# Fitting a nanobody to the zebrafish C2orf76 homolog

How can a binder grip a surface where oily side chains, charged groups and loop backbone lie side by side? Burying nonpolar atoms is generally favorable, but polar groups stripped of water need new partners. The UPF0538 protein C2orf76 homolog from Danio rerio poses this problem for a 124-residue nanobody.

Target sequence: MMCDRAVLTVRLVRSFEHRNFKPLVFKDVNLDQTVDEFISFVKQDISVRAGLPPPFRKFDYDTLKIIHQAHGAKTNELVMSLEDDEKLILREGCRLRACGVANETELAFFKMTDYIKFKADPHSEW

Starting nanobody: EVQLLESGGGEVQPGGSLRLSCAASGFTISDYETSWYRQAPGKQREWVSTILRSGKTYYAESVKGRFTISRDNAKNTLYLQMSSLRAEDTAVYYCAKLGSGRRQLWPVPGPVYWGQGTLVTVKP

Folding the sequences together gives this model.
């Protein structure tokens, strides 16, 4: 019971460039479900969630990545490494627990092609 | 020193095919995410395709189904196989290497290393 249920924070990333994201908290998450099952659950939830702006509701999120939140990070900040994608991006067909998801894990939920473009954006500033 | 050298551009008729190559030196191509970009005259540079370290590939919607990115680790070379070419594909094509990652407190892009470009012209 207590070891089988988790609280996860899922940060919906509508835009990396403009830091347009919203955190959602999911309680009683079964970590033995697959990544695909959890993605489906989250997308169904956001389609009917009250108070979520329309741009966040219809966006084609497809990728979950474990994020490390720096101590003292502000609530409105997305603190995510652009490193270690092989380890931190949840693999399709994998179970959440096997992918390293645990109680109180924070995840970013985004469109992979947006992430790729953001990482290699020729107009990005250093 | 990281260097990227594109080749294989040229003139082609609509519906034709070309294969672009990008010879990499100063790094092992399979250890990094590498991409193709293009820039048409008077337009901003746009993303075309990316191959991840894992070998997984992604494409811009405008080229999906027509272009294939690949690499040959033994030759340390990135490729872009282009088919069903259209006039709107006319551009200078660049290969790009995302720099070595740094741990960041927020998602800020790292440096991008660019090649010199190779011109592809699809006749109207």
């Amino acid at each position: 019971m207590m070891c089988d249920r988790a609280v996860l924070t899922v940060r919906l990333v509508r835009s990396f460039e403009h830091r347009n994201f919203k955190p959602l908290v999911f309680k009683d998450v079964n970590l033995d479900q697959t990544v695909d099952e959890f993605i489906s659950f989250v997308k169904q939830d956001i389609s009917v969630r009250a108070g979520l702006p329309p741009p966040f509701r219809k966006f084609d999120y497809d990728t979950l990545k474990i994020i490390h939140q720096a101590h003292g990070a502000k609530t409105n900040e997305l603190v995510m490494s652009l490193e270690d994608d092989e380890k931190l991006i949840l693999r399709e067909g994998c179970r959440l627990r096997a992918c390293g998801v645990a109680n109180e894990t924070e995840l970013a939920f985004f469109k992979m092609t947006d992430y790729i473009k953001f990482k290699a954006d020729p107009h990005s500033e250093w | 020193e990281v260097q990227l050298l594109e080749s294989g551009g040229g003139e082609v008729q609509p519906g034709g095919s070309l294969r672009l190559s990008c010879a990499a030196s100063g790094f092992t191509i399979s250890d990094y995410e590498t991409s193709w970009y293009r820039q048409a005259p008077g337009k901003q540079r746009e993303w075309v395709s990316t191959i991840l370290r894992s070998g997984k590939t992604y494409y811009a919607e405008s080229v999906k189904g027509r272009f294939t990115i690949s690499r040959d680790n033994a030759k340390n070379t990135l490729y872009l196989q282009m088919s069903s070419l259209r006039a709107e594909d006319t551009a200078v094509y660049y290969c790009a290497k995302l720099g070595s990652g740094r741990r960041q407190l927020w998602p800020v892009p790292g440096p991008v290393y660019w090649g010199q470009g190779t011109l592809v012209t699809v006749k109207p």

All structures here are computer models, and the effects on binding are predicted from them rather than measured. Numbering runs sequentially along each chain, and residues belong to the nanobody unless marked as the target's. Each mutant is built on and compared with the reference, the best design so far.

## Mutant 1

The starting nanobody has no reliable docked position, so its contacts are unknown. What do the CDR3 replacements L105R and P111K do?

Result: The pair is predicted to be very helpful and gives the new reference. K111 rests against target W126, while R105 grazes target V79. These sparse contacts hardly explain the gain, though removing proline may let the loop reshape.

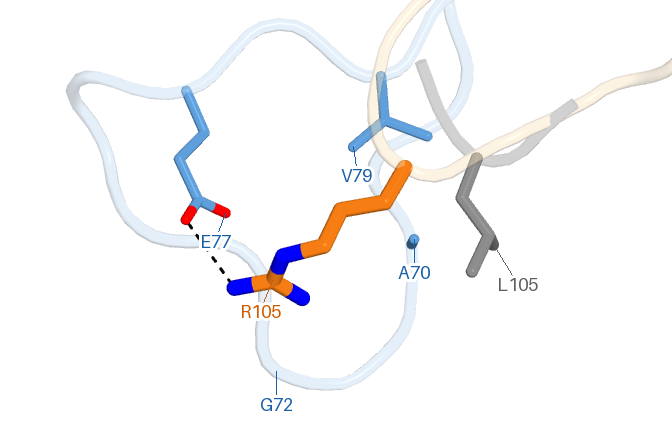
L105R near target E77 and V79, with the old side chain gray, the new one orange and target residues blue. In every panel, a dashed line is a polar contact in that particular model; the text follows the consensus of the predictions, so the two can differ.

## Mutant 2

In CDR2, the S54 backbone hydrogen-bonds to target E86. In CDR3, R102 grazes target E83, P109 lies against target F118 and D121, and G110 pairs backbones with target K119. How do S54T, R102K, P109R and G110L fare?

Result: Predicted to be helpful, all four are carried forward. R109 hydrogen-bonds to the backbone of target F118. L110 covers target L82 and pairs backbones with both K119 and D121 of the target. T54 leans on target E86, and K102 stays peripheral. Extra backbone bonding and nonpolar burial plausibly help, but no replacement is isolated.

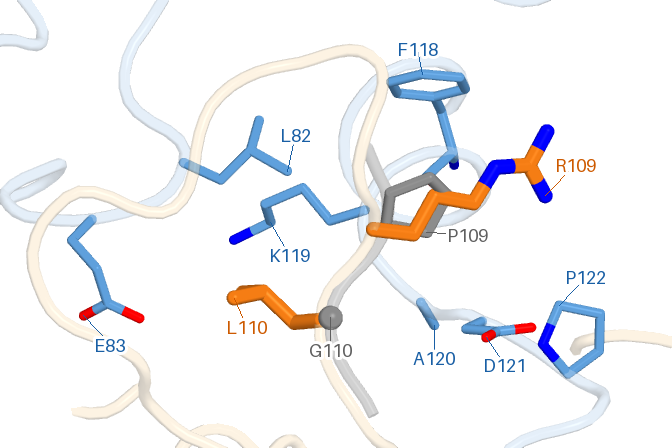
P109R and G110L beside target L82, F118, K119 and D121.

## Mutant 3

K111 brushes target S124 and E125. V112 sits against target A120 and S124, its backbone bonding to the latter. What follows from K111Y and V112T?

Result: This combination is predicted to be harmful. Y111 hydrogen-bonds to target E125, while T112 bonds to the backbone of target D121 and loses target S124. That lost bond may outweigh the new ones.

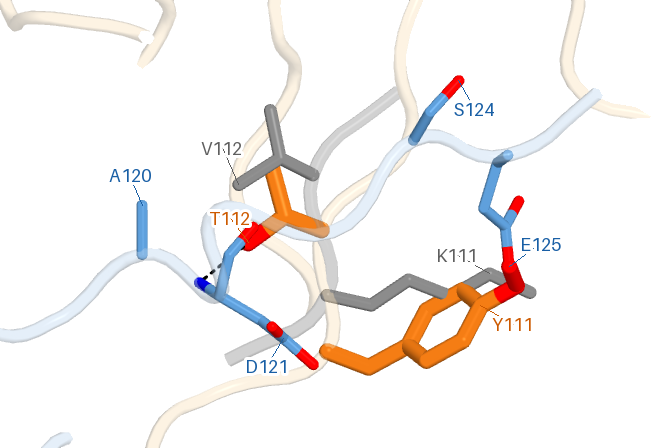
V112T and K111Y with target A120, D121, S124 and E125.

## Mutant 4

L98 contacts target A120, S100 grazes target E83, the G101 backbone bonds to that glutamate, and R109 holds the backbone of target F118. What happens with L98W, S100Y, G101Y and R109Y?

Result: The set is predicted to be very harmful, leaving no dependable binding geometry. Four added aromatic side chains may crowd CDR3, although the blame cannot be divided.

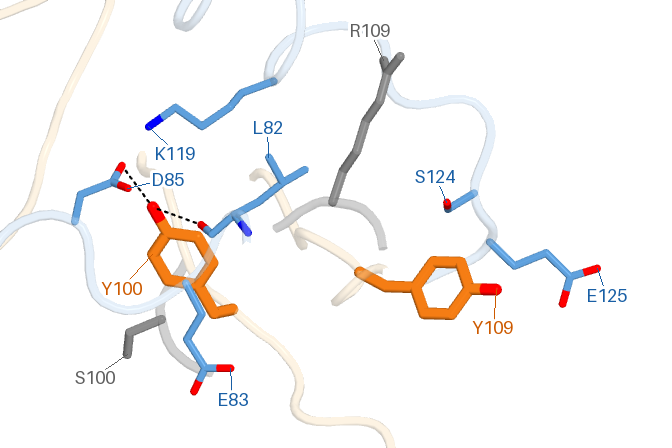
R109Y and S100Y near target L82, E83, K119 and E125, with the old binder laid onto the new pose.

## Mutant 5

L110 covers target L82 and pairs with the target backbone at K119 and D121, while K111 skims target S124 and E125. What if L110G and K111P restore the starting residues?

Result: Reverting is predicted to be very harmful. G110 merely brushes target E125, and P111 meets target W126. Glycine cannot supply leucine's packing, and an adjacent proline may disfavor the backbone pairing.

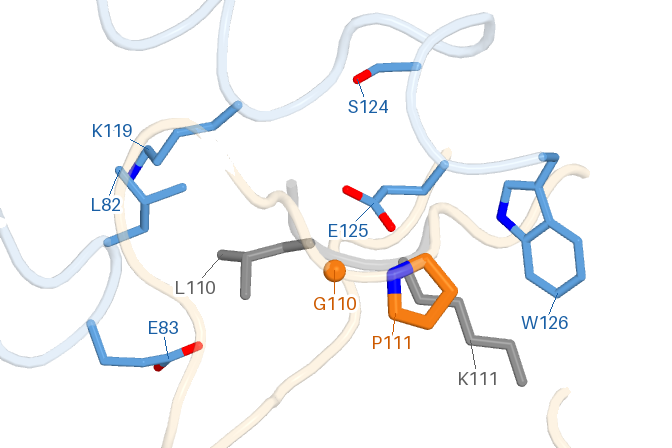
L110G and K111P among target L82, K119, E125 and W126.

## Mutant 6

In CDR2, R53 lies against target E86 in a salt bridge, and Y58 spans target M112, T113 and I116. How do R53K and Y58I compare?

Result: Together they are predicted to be harmful. K53 keeps the salt bridge without the packing, and I58 misses target T113. The smaller side chains probably cover these helices less fully.

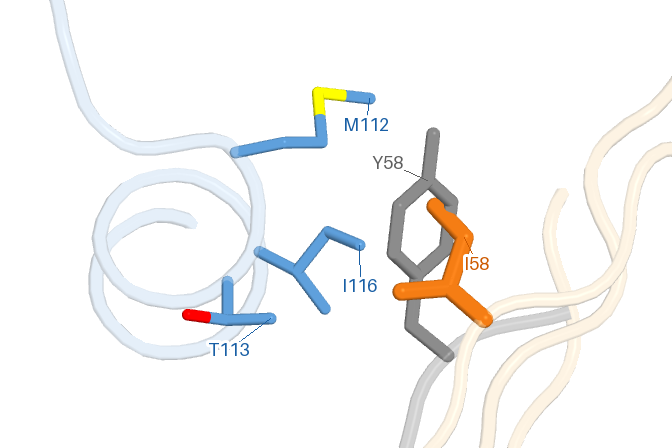
Y58I against target M112, T113 and I116.

## Mutant 7

V108 only just reaches target L82, whereas L110 presses against it and pairs with the target backbone. What is the effect of V108T and L110G?

Result: The mutant has no convincing docked position, and the changes are predicted to be very harmful. Sharing L110G with mutant 5 casts suspicion on glycine, though neither mutant tests it alone.

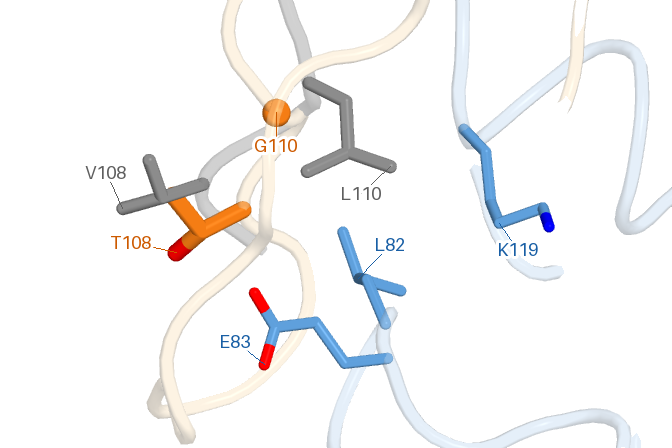
L110G and V108T near target L82, E83 and K119.

## Mutant 8

S100 lightly touches target E83, which also hydrogen-bonds to the G101 backbone. What do S100K and G101W bring?

Result: They are predicted to be harmful. Both new residues only graze target E83, and the hydrogen bond disappears, as does backbone pairing between W106 and target M80. The bulky tryptophan may displace the loop.

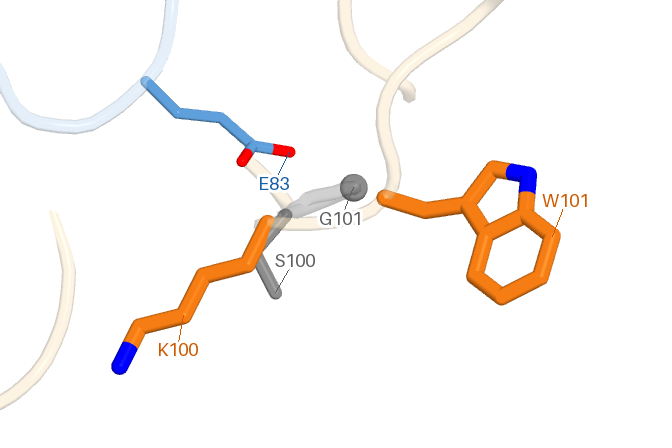
G101W and S100K beside target E83.

## Mutant 9

T54 rests on target E86, and K111 skims target S124 and E125. How does the design respond to T54N and K111Y?

Result: The pair is predicted to be harmless but no improvement, so the reference stands. Y111 bonds to the target backbone at E125 and W126. However, N54 scarcely reaches target E86, and W106 loses packing against target F16 and F21. Gains and losses appear to cancel.

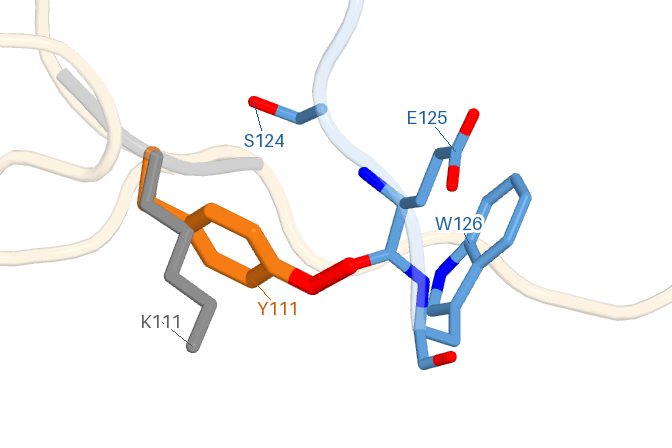
K111Y with target S124, E125 and W126.

## Mutant 10

S100 makes glancing contact with target E83, as P107 does with target R19 and F118. What comes of S100R and P107D?

Result: These replacements are predicted to be neutral and are not kept. R100 forms a salt bridge with target E83, and D107 with target R19. The cost of dehydrating charges, plus lost backbone pairing between W106 and target M80, may offset both.

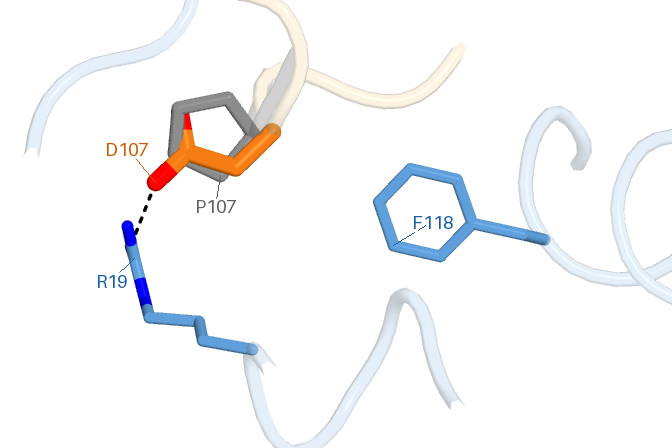
P107D near target R19 and F118.

## Mutant 11

The G101 backbone bonds to target E83, while R103 has no consistent partner. What do G101S and R103G change?

Result: Predicted to be slightly helpful, both enter the reference. S101 nestles against target L82 and E83 and bonds to the leucine's backbone. The G103 backbone now bonds to target E83, and Q104 gains packing against target L82. Glycine's flexibility may permit a closer turn.

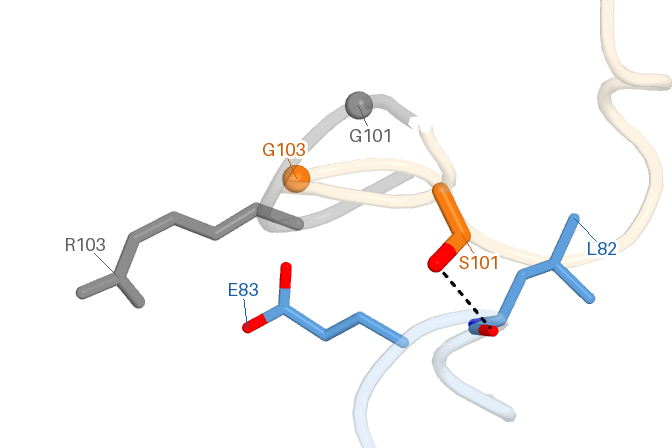
G101S and R103G beside target L82 and E83.

## Mutant 12

W106 nests among target F16, R19, L78, M80 and F118, and P107 contacts target R19. L110 meets target L82 and K119, and V112 meets target A120 and S124. How do W106V, P107G, L110G and V112T perform?

Result: No trustworthy complex emerges, and the set is predicted to be very harmful. Removing so much nonpolar surface probably loosens several CDR3 anchors at once.

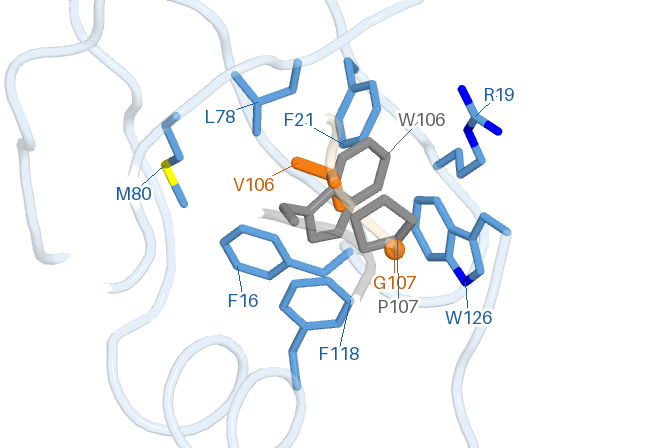
W106V and P107G among target F16, R19, L78, M80 and F118.

## Mutant 13

S101 bonds to the target backbone at L82, and R109 does so at target F118 and A120. K102 brushes target E83, and R105 skirts target V79 through L82. What about S101G, K102R, R105E and R109P?

Result: The four are predicted to be very harmful. E105 contacts target V79 and the R102 backbone bonds to target E83, but G101 and P109 lack their predecessors' hydrogen bonds. L110 also loses its pairing with target D121. A weaker hold on the target backbone is a likely cause.

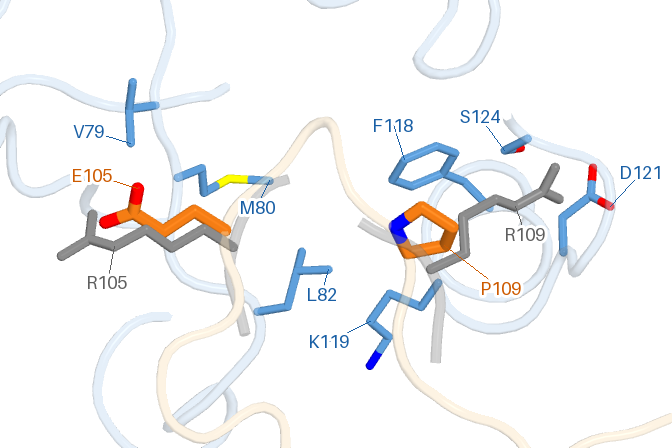
R109P and R105E near target V79, F118, D121 and S124.

## Mutant 14

Q104 pairs backbones with target L82, W106 sits between target F16, M80 and F118, R109 bonds to target F118 and A120, and L110 pairs with target K119 and D121. What results from Q104W, W106Y, R109K and L110F?

Result: The combination is predicted to be very harmful, and the nanobody shifts position. W104 finds no lasting partner, Y106 contacts only target M80 and L82, K109 turns to a salt bridge with target E125, and F110 lacks the backbone pairing. Three replacements keep their broad chemical class, which suggests that exact shape matters.

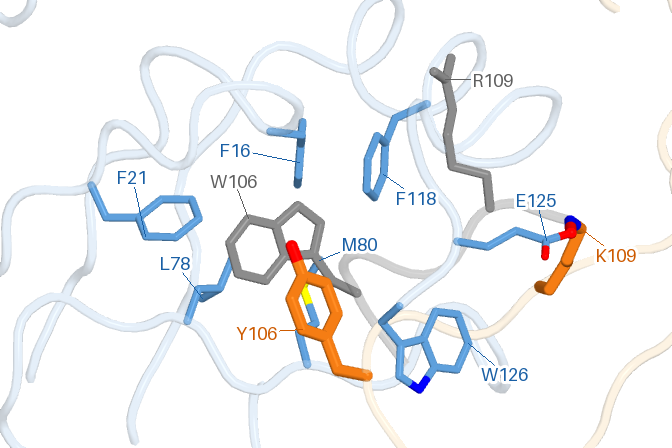
W106Y and R109K with target F16, M80, F118, E125 and W126.

## Mutant 15

V112 lies against target A120 and S124, with a backbone bond to the serine, while Y113 has no regular target contact. How do V112N and Y113F fare?

Result: They are predicted to be harmless, with no gain, and are not adopted. N112 loses the packing but keeps the bond, and F113 stays unengaged. Alongside mutant 3, this hints that the bond matters more than valine's packing, although new framework contacts may compensate.

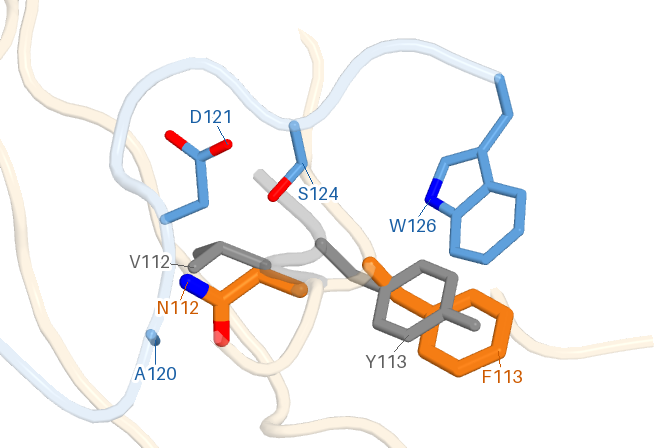
V112N and Y113F near target A120, D121, S124 and W126.

## What this target wants

The best design overall is mutant 11, predicted to bind far better than the start. It carries S54T, G101S, R102K, R103G, L105R, P109R, G110L and P111K.

Final sequence: EVQLLESGGGEVQPGGSLRLSCAASGFTISDYETSWYRQAPGKQREWVSTILRTGKTYYAESVKGRFTISRDNAKNTLYLQMSSLRAEDTAVYYCAKLGSSKGQRWPVRLKVYWGQGTLVTVKP

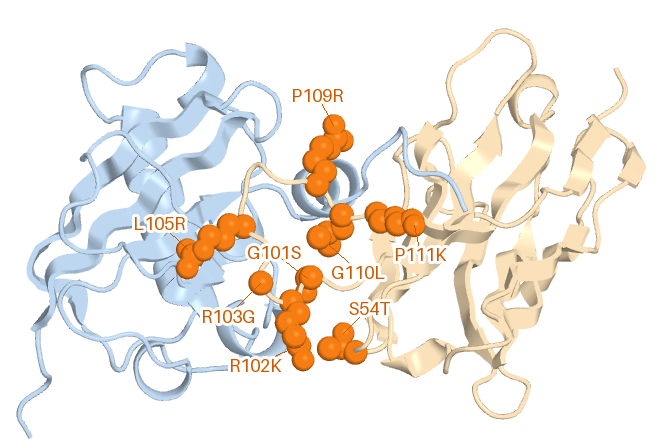
The final complex, with the target pale blue, the binder pale orange and side chains that differ from the start as orange spheres.

The predictions favor a CDR3 that combines nonpolar packing with hydrogen bonds to the target backbone. That means tryptophan at 106 among target F16, L78, M80 and F118, arginine at 109 reaching backbone oxygens, and leucine at 110 over target L82. Small residues at 101 and 103, together with Q104, suit the target loop at L82 and E83. Positions 111 and 112 appear more tolerant.

Outside CDR3, the models favor aromatic W47 and Y58 against the target helix around I116. Salt bridges link E33 to target K119, R53 to target E86 and K56 to target E92.

Since the replacements come in groups, individual warnings remain inferences. The predictions disfavor glycine at 110, proline at 109 or 111, aromatic bulk at 101 and smaller residues at 106, and they show no advantage for extra salt bridges gained at the expense of backbone pairing.